# Fitting a minibinder to an SDR oxidoreductase

A tryptophan projects from a strand of the target, an SDR family NAD(P)-dependent oxidoreductase, and both a strand and a helix of a 64-residue minibinder rest against its broad side chain.

Target sequence: MGGCRSHAHPITWAGRQHVTAVTQDVRHQPSDELLSAIGGRSVDVLINNAAQGAQHAEPGDIAAEGVLNAVDVNVAGPLRMVQAILPNLLAAPDPVIINVTSRLGSMAAQARGDYSELSTSYAYKISKAAQNMLTISLAHDLAGRVRCWAVHPGKLGH

Starting binder: KFVFTDYNTGDSKEIEVDPNEPPEGYEAMLQEIAAVLEELEEEEEEEGEEAEEAFNSTVLILRD

The two are predicted to dock like this:
Amino acid sequence: MGGCRSHAHPITWAGRQHVTAVTQDVRHQPSDELLSAIGGRSVDVLINNAAQGAQHAEPGDIAAEGVLNAVDVNVAGPLRMVQAILPNLLAAPDPVIINVTSRLGSMAAQARGDYSELSTSYAYKISKAAQNMLTISLAHDLAGRVRCWAVHPGKLGH
Amino acid sequence: KFVFTDYNTGDSKEIEVDPNEPPEGYEAMLQEIAAVLEELEEEEEEEGEEAEEAFNSTVLILRD
Repeated sequence: MGGCRSHAHPITWAGRQHVTAVTQDVRHQPSDELLSAIGGRSVDVLINNAAQGAQHAEPGDIAAEGVLNAVDVNVAGPLRMVQAILPNLLAAPDPVIINVTSRLGSMAAQARGDYSELSTSYAYKISKAAQNMLTISLAHDLAGRVRCWAVHPGKLGH
Repeated sequence: KFVFTDYNTGDSKEIEVDPNEPPEGYEAMLQEIAAVLEELEEEEEEEGEEAEEAFNSTVLILRD
């Protein structure tokens, strides 16, 4: 059951065998396993579910490299996946990109202090806010061709 | 329950996974995606519980 950099295995979607889950380390170009799983097929849905965070630390102790690493995974990762799969998405009749985000990435909510009681990392919050901007940018530039949505659980710890 | 946001319209929808929900229309598609996300959470770290070394990625492809 251990994770590799990537491999494909099916998961059920409404009793169907049309869903392929691939474990891909998004810090790298898509693997041969991912490319083989896609083949020449059209892609109806791309879900960018990878996430990287860091431990909370006081401002003077935050490792700046941790911020860069989280952005690499949480922002550049989805971009790499979109770029690799865009032709296959455009071949589908009604394609959608889903970027898994977090309420912690809401700049408005953070500014209001809505999550001030949570012990969260700068790396995670910053990268999820940046990911939201990526989703917005893709949604605008791909409007009419590929739907781009953000998704998050409705309530932390619920 | 998952919140989906469409940045072209600014609309958000709360979607719950319902095993009895028929898979029709726009909302049915969102429910199917939410069900897949629930399966992924069983194999991945949950949002809001930060992991220092989480680096795995999952890509779901829907077509055969």

That tryptophan is the target's Trp149. Every structure and outcome here is computed rather than measured, with each effect judged at the modelled interface. All mutations are in the binder, and each mutant is made from the running best and compared with it.

## 1. Asn8Tyr + Leu60Met

Binder loop residue Asn8 hydrogen-bonds to the backbone of target Ala139, while Leu60, in the third strand, only grazes the target. What follows from replacing both?

Predicted binding is about the same, so the starting design stays. Tyr8 meets target His140 and Ala143, and Met60 forms backbone hydrogen bonds with target Asp44 and Val45. Losses, including the Ala139 bond, may offset these gains.

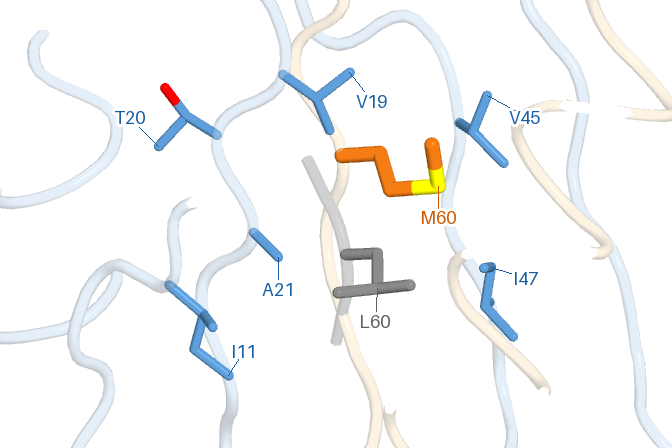
Leu60Met near target Val45 and Ile47, with the old side chain gray, the new one orange and target residues blue. These views use one predicted model apiece and draw its polar contacts as dashes; only those that persist from model to model count as bonds in the text.

## 2. Val3Gln + Asp6Tyr + Glu50Trp + Leu60Thr

In the binder's first strand, Val3 pairs with target His152 and Asp6 touches Trp149. Binder loop residue Glu50 hydrogen-bonds to target Ser121. How does changing these along with Leu60 turn out?

Predicted binding is far weaker. The binder cannot be placed reliably, so there are no new contacts to show which mutation is responsible.

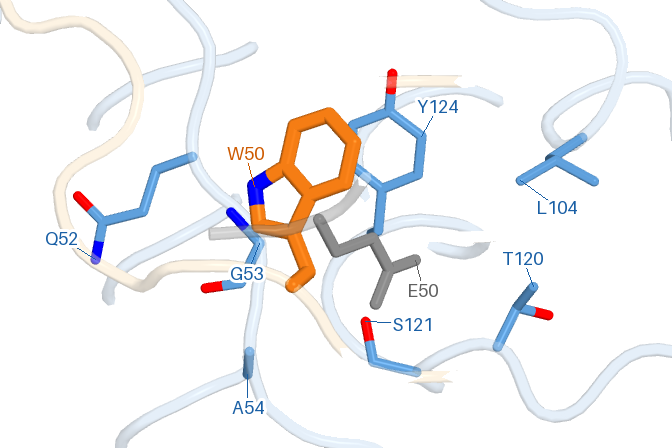
Glu50Trp near target Thr120, Ser121 and Tyr124.

## 3. Asp6Asn

Binder Asp6 lies against target Trp149. What happens when its carboxylate becomes an amide?

The modelled interface improves, and this mutant becomes the running best. Asn6 keeps the contact, and binder Ala54 and Phe55 gain backbone hydrogen bonds, though a few contacts elsewhere go. A neutral amide is probably easier than a charge to shield from water beside an aromatic ring.

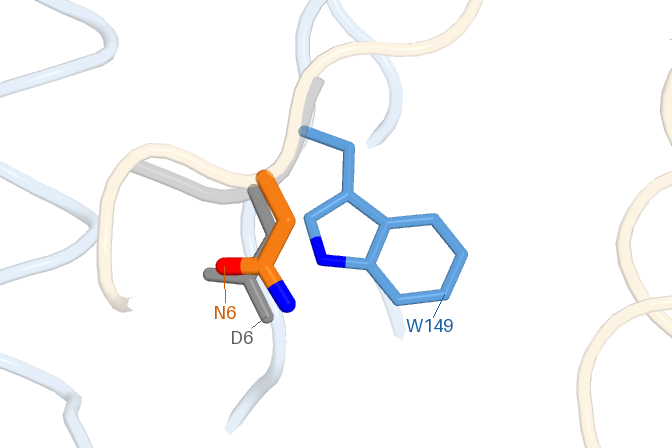
Asp6Asn beside target Trp149.

## 4. Lys1Ser + Val3Ile + Ser12Glu + Ile61Lys

Binder Lys1 and Val3 make backbone bonds with target Gly154 and His152, while binder Ser12 has no lasting contact. Third-strand Ile61 pairs with target Thr20 and touches Ile38 and Arg41. What do these mutations do?

Predicted affinity is higher, and all four carry forward. The binder shifts, with Lys61 now pairing with target Asp44 and Val45, and Ile3 also reaching target Gly154. The new strand pairing may help, but no mutation is tested alone.

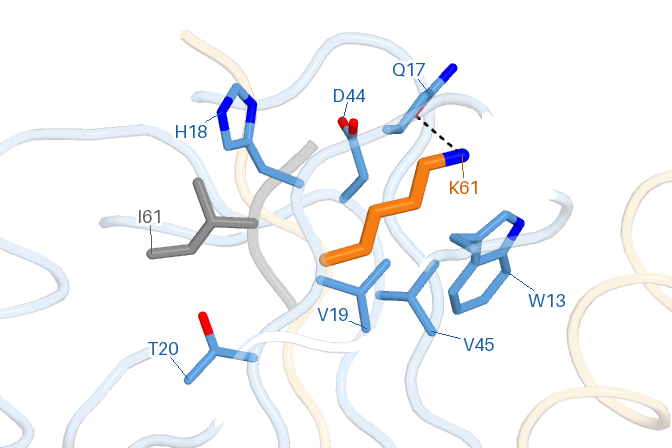
Ile61Lys among target Trp13, Val19, Asp44 and Val45.

## 5. Ile33Thr

From the binder's helix, Ile33 nestles against target Trp13, Ile47 and Ile98. How does threonine fare there?

The predicted effect is strongly negative. Thr33 still reaches target Ile47 and Ile98 but loses Trp13. In this design, the likely costs are that lost contact and a hydroxyl placed among nonpolar side chains.

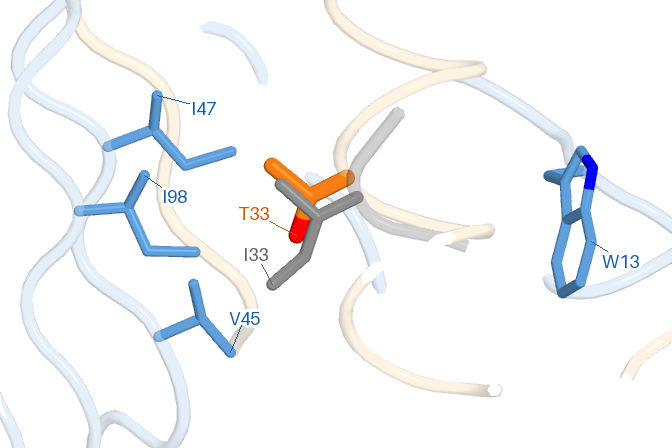
Ile33Thr with target Trp13, Ile47 and Ile98.

## 6. Leu37Phe + Phe55Tyr + Leu60Lys + Asp64Ser

Binder Leu37 touches target Ile47 and Val151, and binder Leu60 now lies against target Ile38, Val43 and Leu46. In the binder's loops, Phe55 skims target Ala50 and Asp64 hydrogen-bonds to target His18. What is the combined effect?

Predicted affinity is much lower, and no dependable bound arrangement emerges. Lysine's charge in a hydrophobic patch is one plausible cause, though the other mutations could contribute.

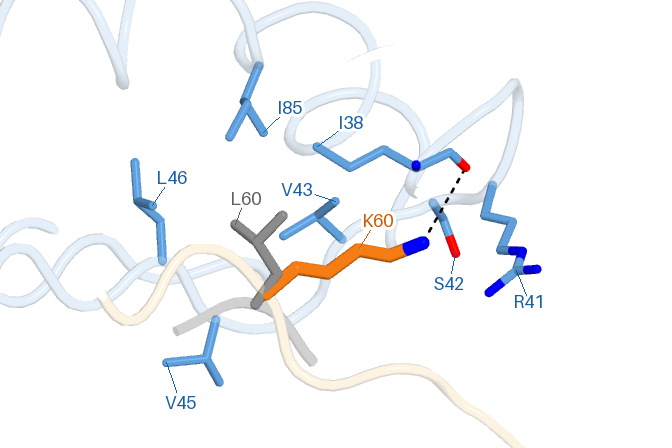
Leu60Lys near target Ile38, Val43 and Leu46.

## 7. Ile33Val

Binder Ile33 still contacts target Trp13, Ile47 and Ile98. What if it is shortened by one carbon?

Predicted binding is weaker. Val33 loses target Trp13, as threonine does, but the penalty is smaller. Since the two replacements are similar in shape, valine's nonpolar character probably accounts for the difference.

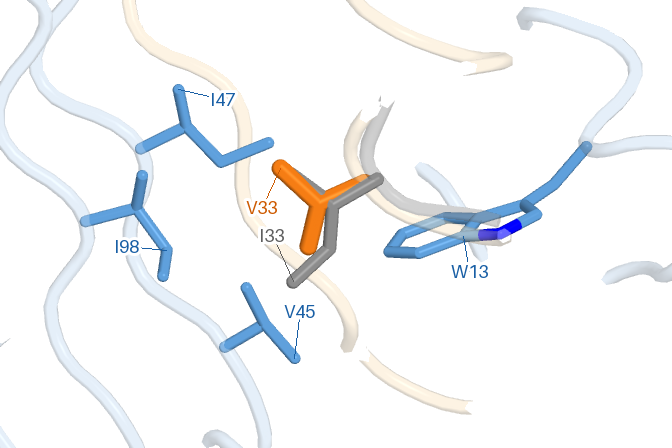
Ile33Val with target Trp13, Ile47 and Ile98.

## 8. Phe2Pro + Ser57Gly

In the binder's strands, Phe2 covers target Val151 and Pro153, and Ser57 makes backbone bonds with target Asn49 and Ala50. What do proline and glycine bring?

The pair is predicted to impair binding severely, leaving the binder's position uncertain. Either could unsettle a strand, since proline lacks a backbone NH and glycine adds flexibility.

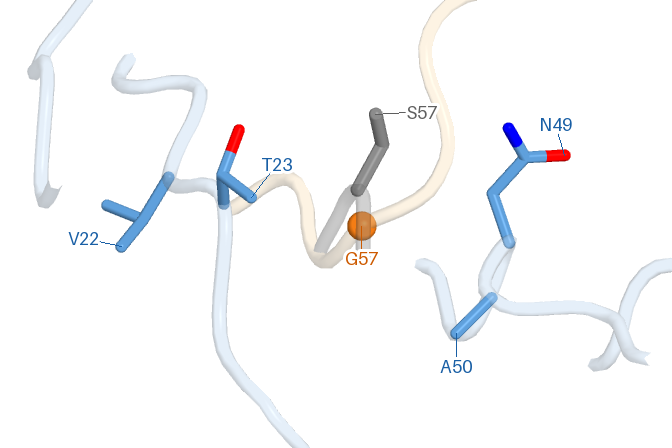
Ser57Gly beside target Asn49 and Ala50.

## 9. Leu30Pro + Glu43Ala + Ala54Leu

Binder helix residue Leu30 leans on target Trp149. In the binder's loop, Glu43 has no regular partner and Ala54 brushes the target around Val73. How does this mutant compare?

The modelled interface deteriorates sharply. Pro30 retains target Trp149, Leu54 meets target Cys4 and Val73, and binder Asp64 loses its bond to target His18. These contacts hardly explain so large a drop; proline may strain the helix.

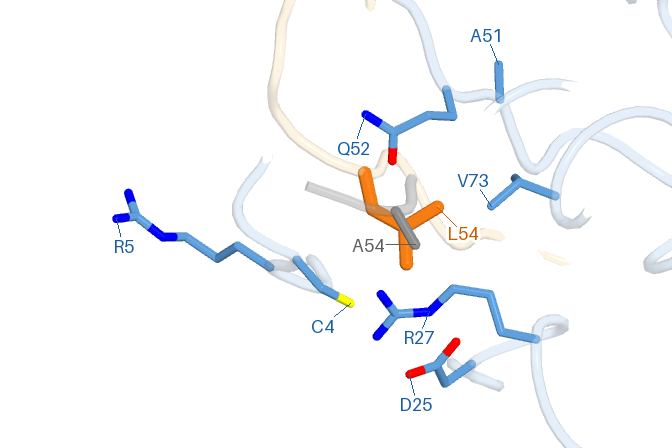
Ala54Leu near target Cys4 and Val73.

## 10. Phe2Tyr

Binder Phe2 rests on target Val151 and Pro153. What does adding a hydroxyl do?

Predicted affinity is essentially unchanged, and the running best keeps phenylalanine. Tyr2 touches the same residues, suggesting that the shared ring does the work.

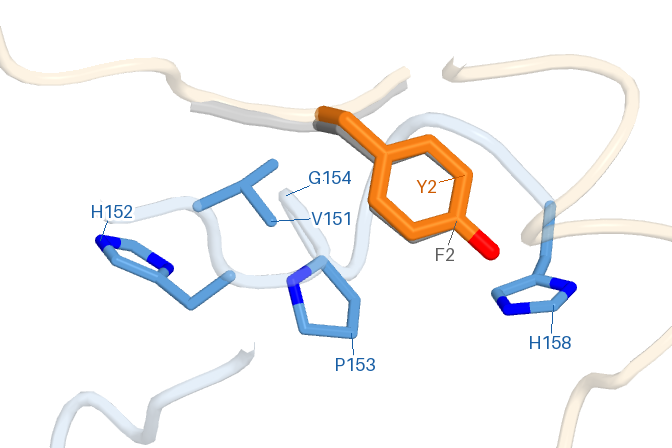
Phe2Tyr against target Val151 and Pro153.

## 11. Ile33Gly + Thr58Val + Leu60Phe + Lys61Arg

Binder Thr58, Leu60 and Lys61 pair with target strands at Val22, Thr20 and Asp44–Val45, respectively. What happens when they change together with Ile33, the helix's contact with target Ile98?

Predicted binding is much weaker, with no trustworthy placement of the binder. Glycine removes a hydrophobic side chain and favors helices poorly, making it a reasonable suspect, but its effect is not isolated.

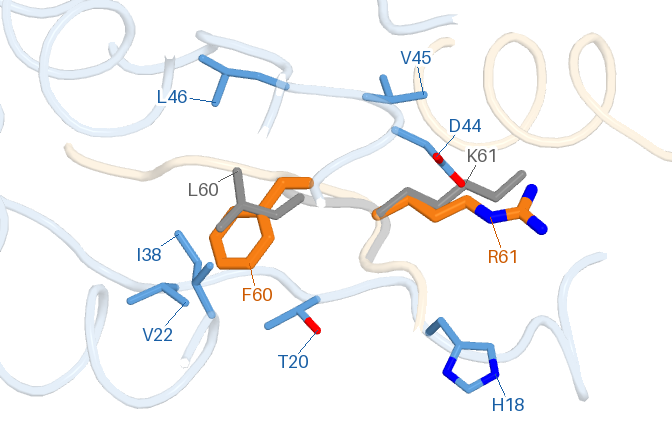
Leu60Phe + Lys61Arg near target Thr20, Ile38, Asp44 and Val45.

## 12. Phe2Tyr + Asn8Tyr + Thr58Val

Binder Phe2 contacts target Val151 and Pro153, Asn8 bonds to target Ala139, and Thr58 touches target Met81. How do these previously seen mutations behave together?

The predicted effect is positive, giving a new running best. Tyr8 spans target Ala139, His140 and Ala143, while Val58 keeps its contacts and adds target Gln24. Tyr2's partners are unchanged. Broader coverage of the target helix and a nonpolar neighbor for Met81 may both help, but neither can be credited separately.

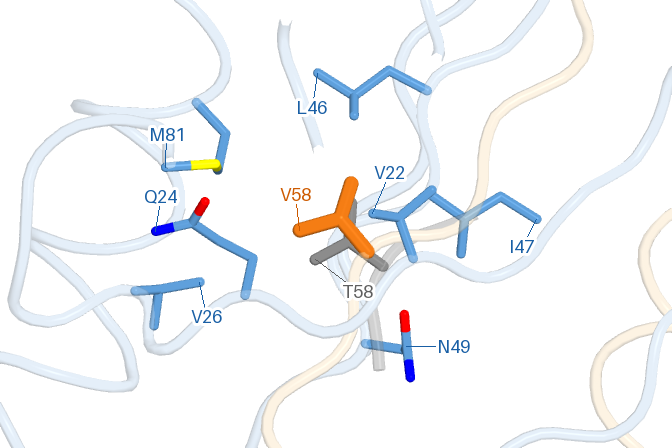
Thr58Val with target Val22, Gln24 and Met81.

## 13. Tyr26Glu + Phe55Arg

Binder helix residue Tyr26 touches target Arg147 and hydrogen-bonds to Trp149, while binder Phe55 now makes a backbone bond with target Ala51. What comes of trading both rings for charges?

Predicted binding is stronger, and both mutations are kept. Glu26 forms a salt bridge with target Arg147 and stays against Trp149. Binder Arg55 adds a hydrogen bond to the backbone of target Asn49. Together these gains seem to outweigh any repulsion between Arg55 and nearby target Lys128.

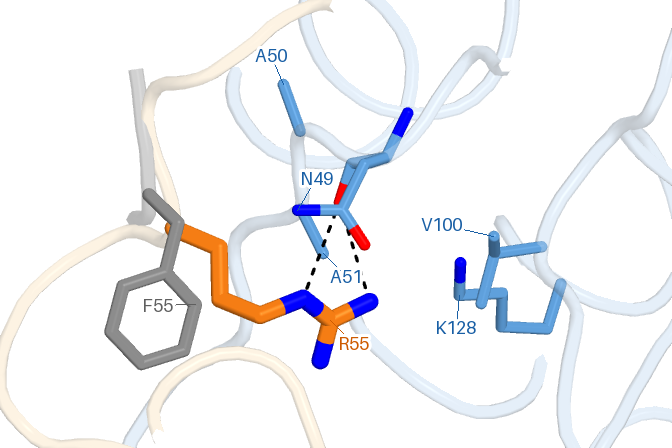
Phe55Arg near target Asn49, Ala50 and Lys128.

## 14. Ile33Thr + Ala51Glu + Ala54Glu

Binder Ile33 now contacts target Val45 and Ile98, while the binder's loop residues Ala51 and Ala54 make little or no contact. What does this combination do?

The predicted effect is neutral, and the running best stands. Thr33 touches target Ile47 and Ile98, Glu51 forms a salt bridge with target Arg103, and Glu54 stays peripheral. The bridge may compensate for threonine, or threonine may cost less than in mutant 5 because position 33 has no contact with target Trp13 to lose.

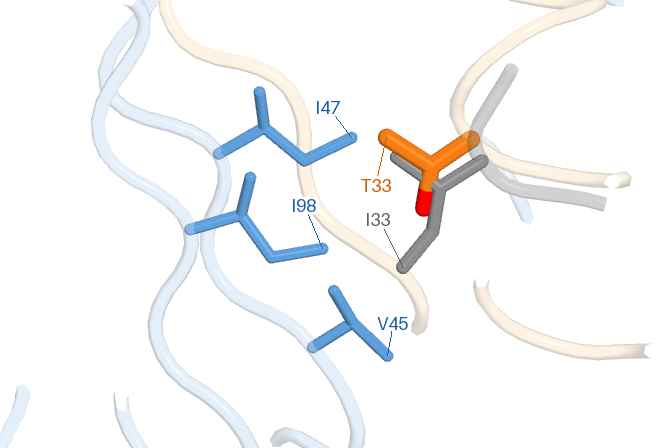
Ile33Thr with target Val45, Ile47 and Ile98.

## 15. Ala35Arg

Binder helix residue Ala35 has no persistent target contact. How does a long, charged side chain fare?

Predicted binding holds about level, and the mutation is not kept. Arg35 finds no lasting partner either, probably remaining in solvent.

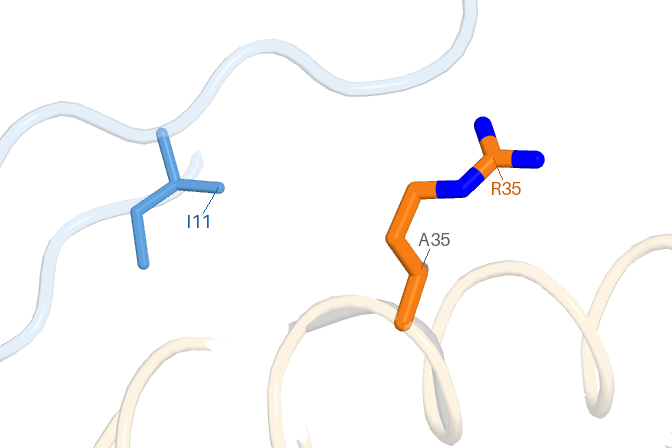
Ala35Arg with target Ile11.

## 16. Leu30Thr + Gln31Asp + Glu32Leu

Along the binder's helix, Leu30 touches target Trp149, Gln31 is unengaged, and Glu32 touches target Trp13. What results from rewriting this stretch?

Predicted affinity is far lower. Asp31 forms a salt bridge with target Arg16 and Leu32 meets target Val45, but the binder shifts, and its residues 11, 13 and 30 all leave target Trp149. Uncovering that ring may cost more than the bridge returns.

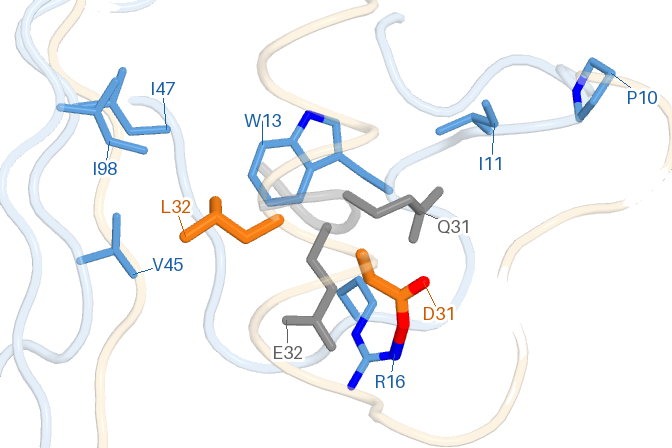
Gln31Asp + Glu32Leu near target Trp13, Arg16 and Val45.

## 17. Tyr2His + Lys13Glu + Leu62Trp

In the binder's strands, Tyr2 covers target Val151 and Pro153, Lys13 touches target Trp149, and Leu62 meets target Ile38 and Arg41. What happens when all three change?

This mutant is predicted to impair binding greatly. Trp62 adds target Thr20 and Val43, but the binder moves, His2 makes only glancing contact, and Glu13 disengages. Binder Tyr8 also loses target Ala139 and His140. The losses around the first two strands probably dominate.

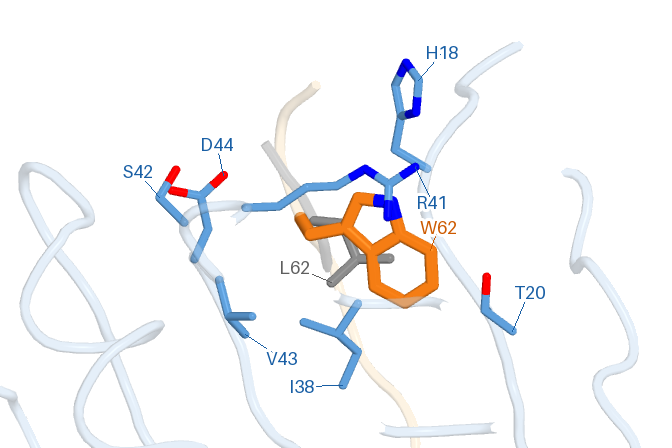
Leu62Trp among target Thr20, Ile38, Arg41 and Val43.

## 18. Phe4Leu + Met29Leu + Glu43Tyr + Glu47Arg

Binder Phe4 sits among target Ile98, Trp149 and Val151, and binder Met29 reaches target Val96. The two loop glutamates make little or no contact. What is the effect of replacing all four?

The modelled interface deteriorates greatly. Leu4 retains only target Trp149, Leu29 scarcely reaches the target, and neither new loop residue engages. Looser hydrophobic packing is the likely cause, though it cannot be assigned to one mutation.

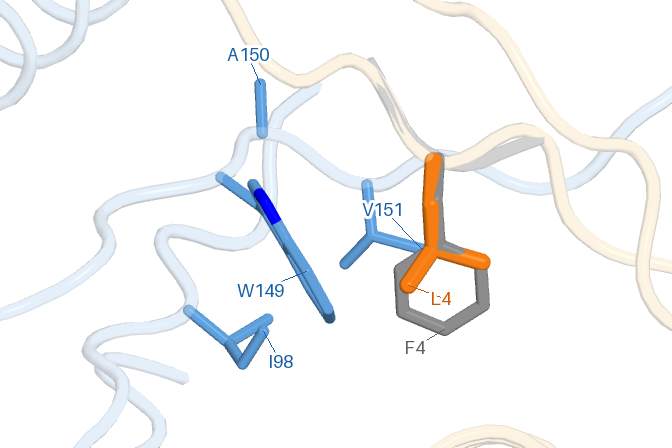
Phe4Leu with target Ile98, Trp149 and Val151.

## The overall best and what the target wants

Mutant 13 is the overall best, with far stronger predicted binding than the start. It carries Lys1Ser + Phe2Tyr + Val3Ile + Asp6Asn + Asn8Tyr + Ser12Glu + Tyr26Glu + Phe55Arg + Thr58Val + Ile61Lys.

Final binder: SYIFTNYYTGDEKEIEVDPNEPPEGEEAMLQEIAAVLEELEEEEEEEGEEAEEARNSVVLKLRD

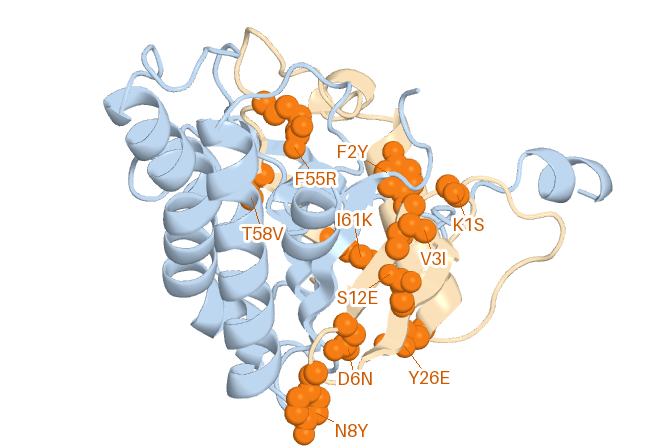
The final complex, with the target pale blue, the binder pale orange and side chains that differ from the start as orange spheres.

The predictions favor a binder that pairs backbone to backbone with the target: its first strand along target Ala150–His152, and its third between target His18–Val22 and Asp44–Ala50. They favor aromatic rings at binder positions 2 and 4, neutral asparagine at 6 and leucine at 30, all around target Trp149–Pro153. At binder position 33, isoleucine does better than valine or threonine when changed alone.

With support only from combined mutations, the predictions also favor binder Tyr8 on the target helix, Glu26 beside target Arg147, Arg55 at the backbone of target Asn49, and aliphatic side chains at binder positions 58, 60 and 62. They argue against proline or glycine in the contacting strands and helix, a charge at position 60, and new contacts gained at the expense of packing around target Trp149.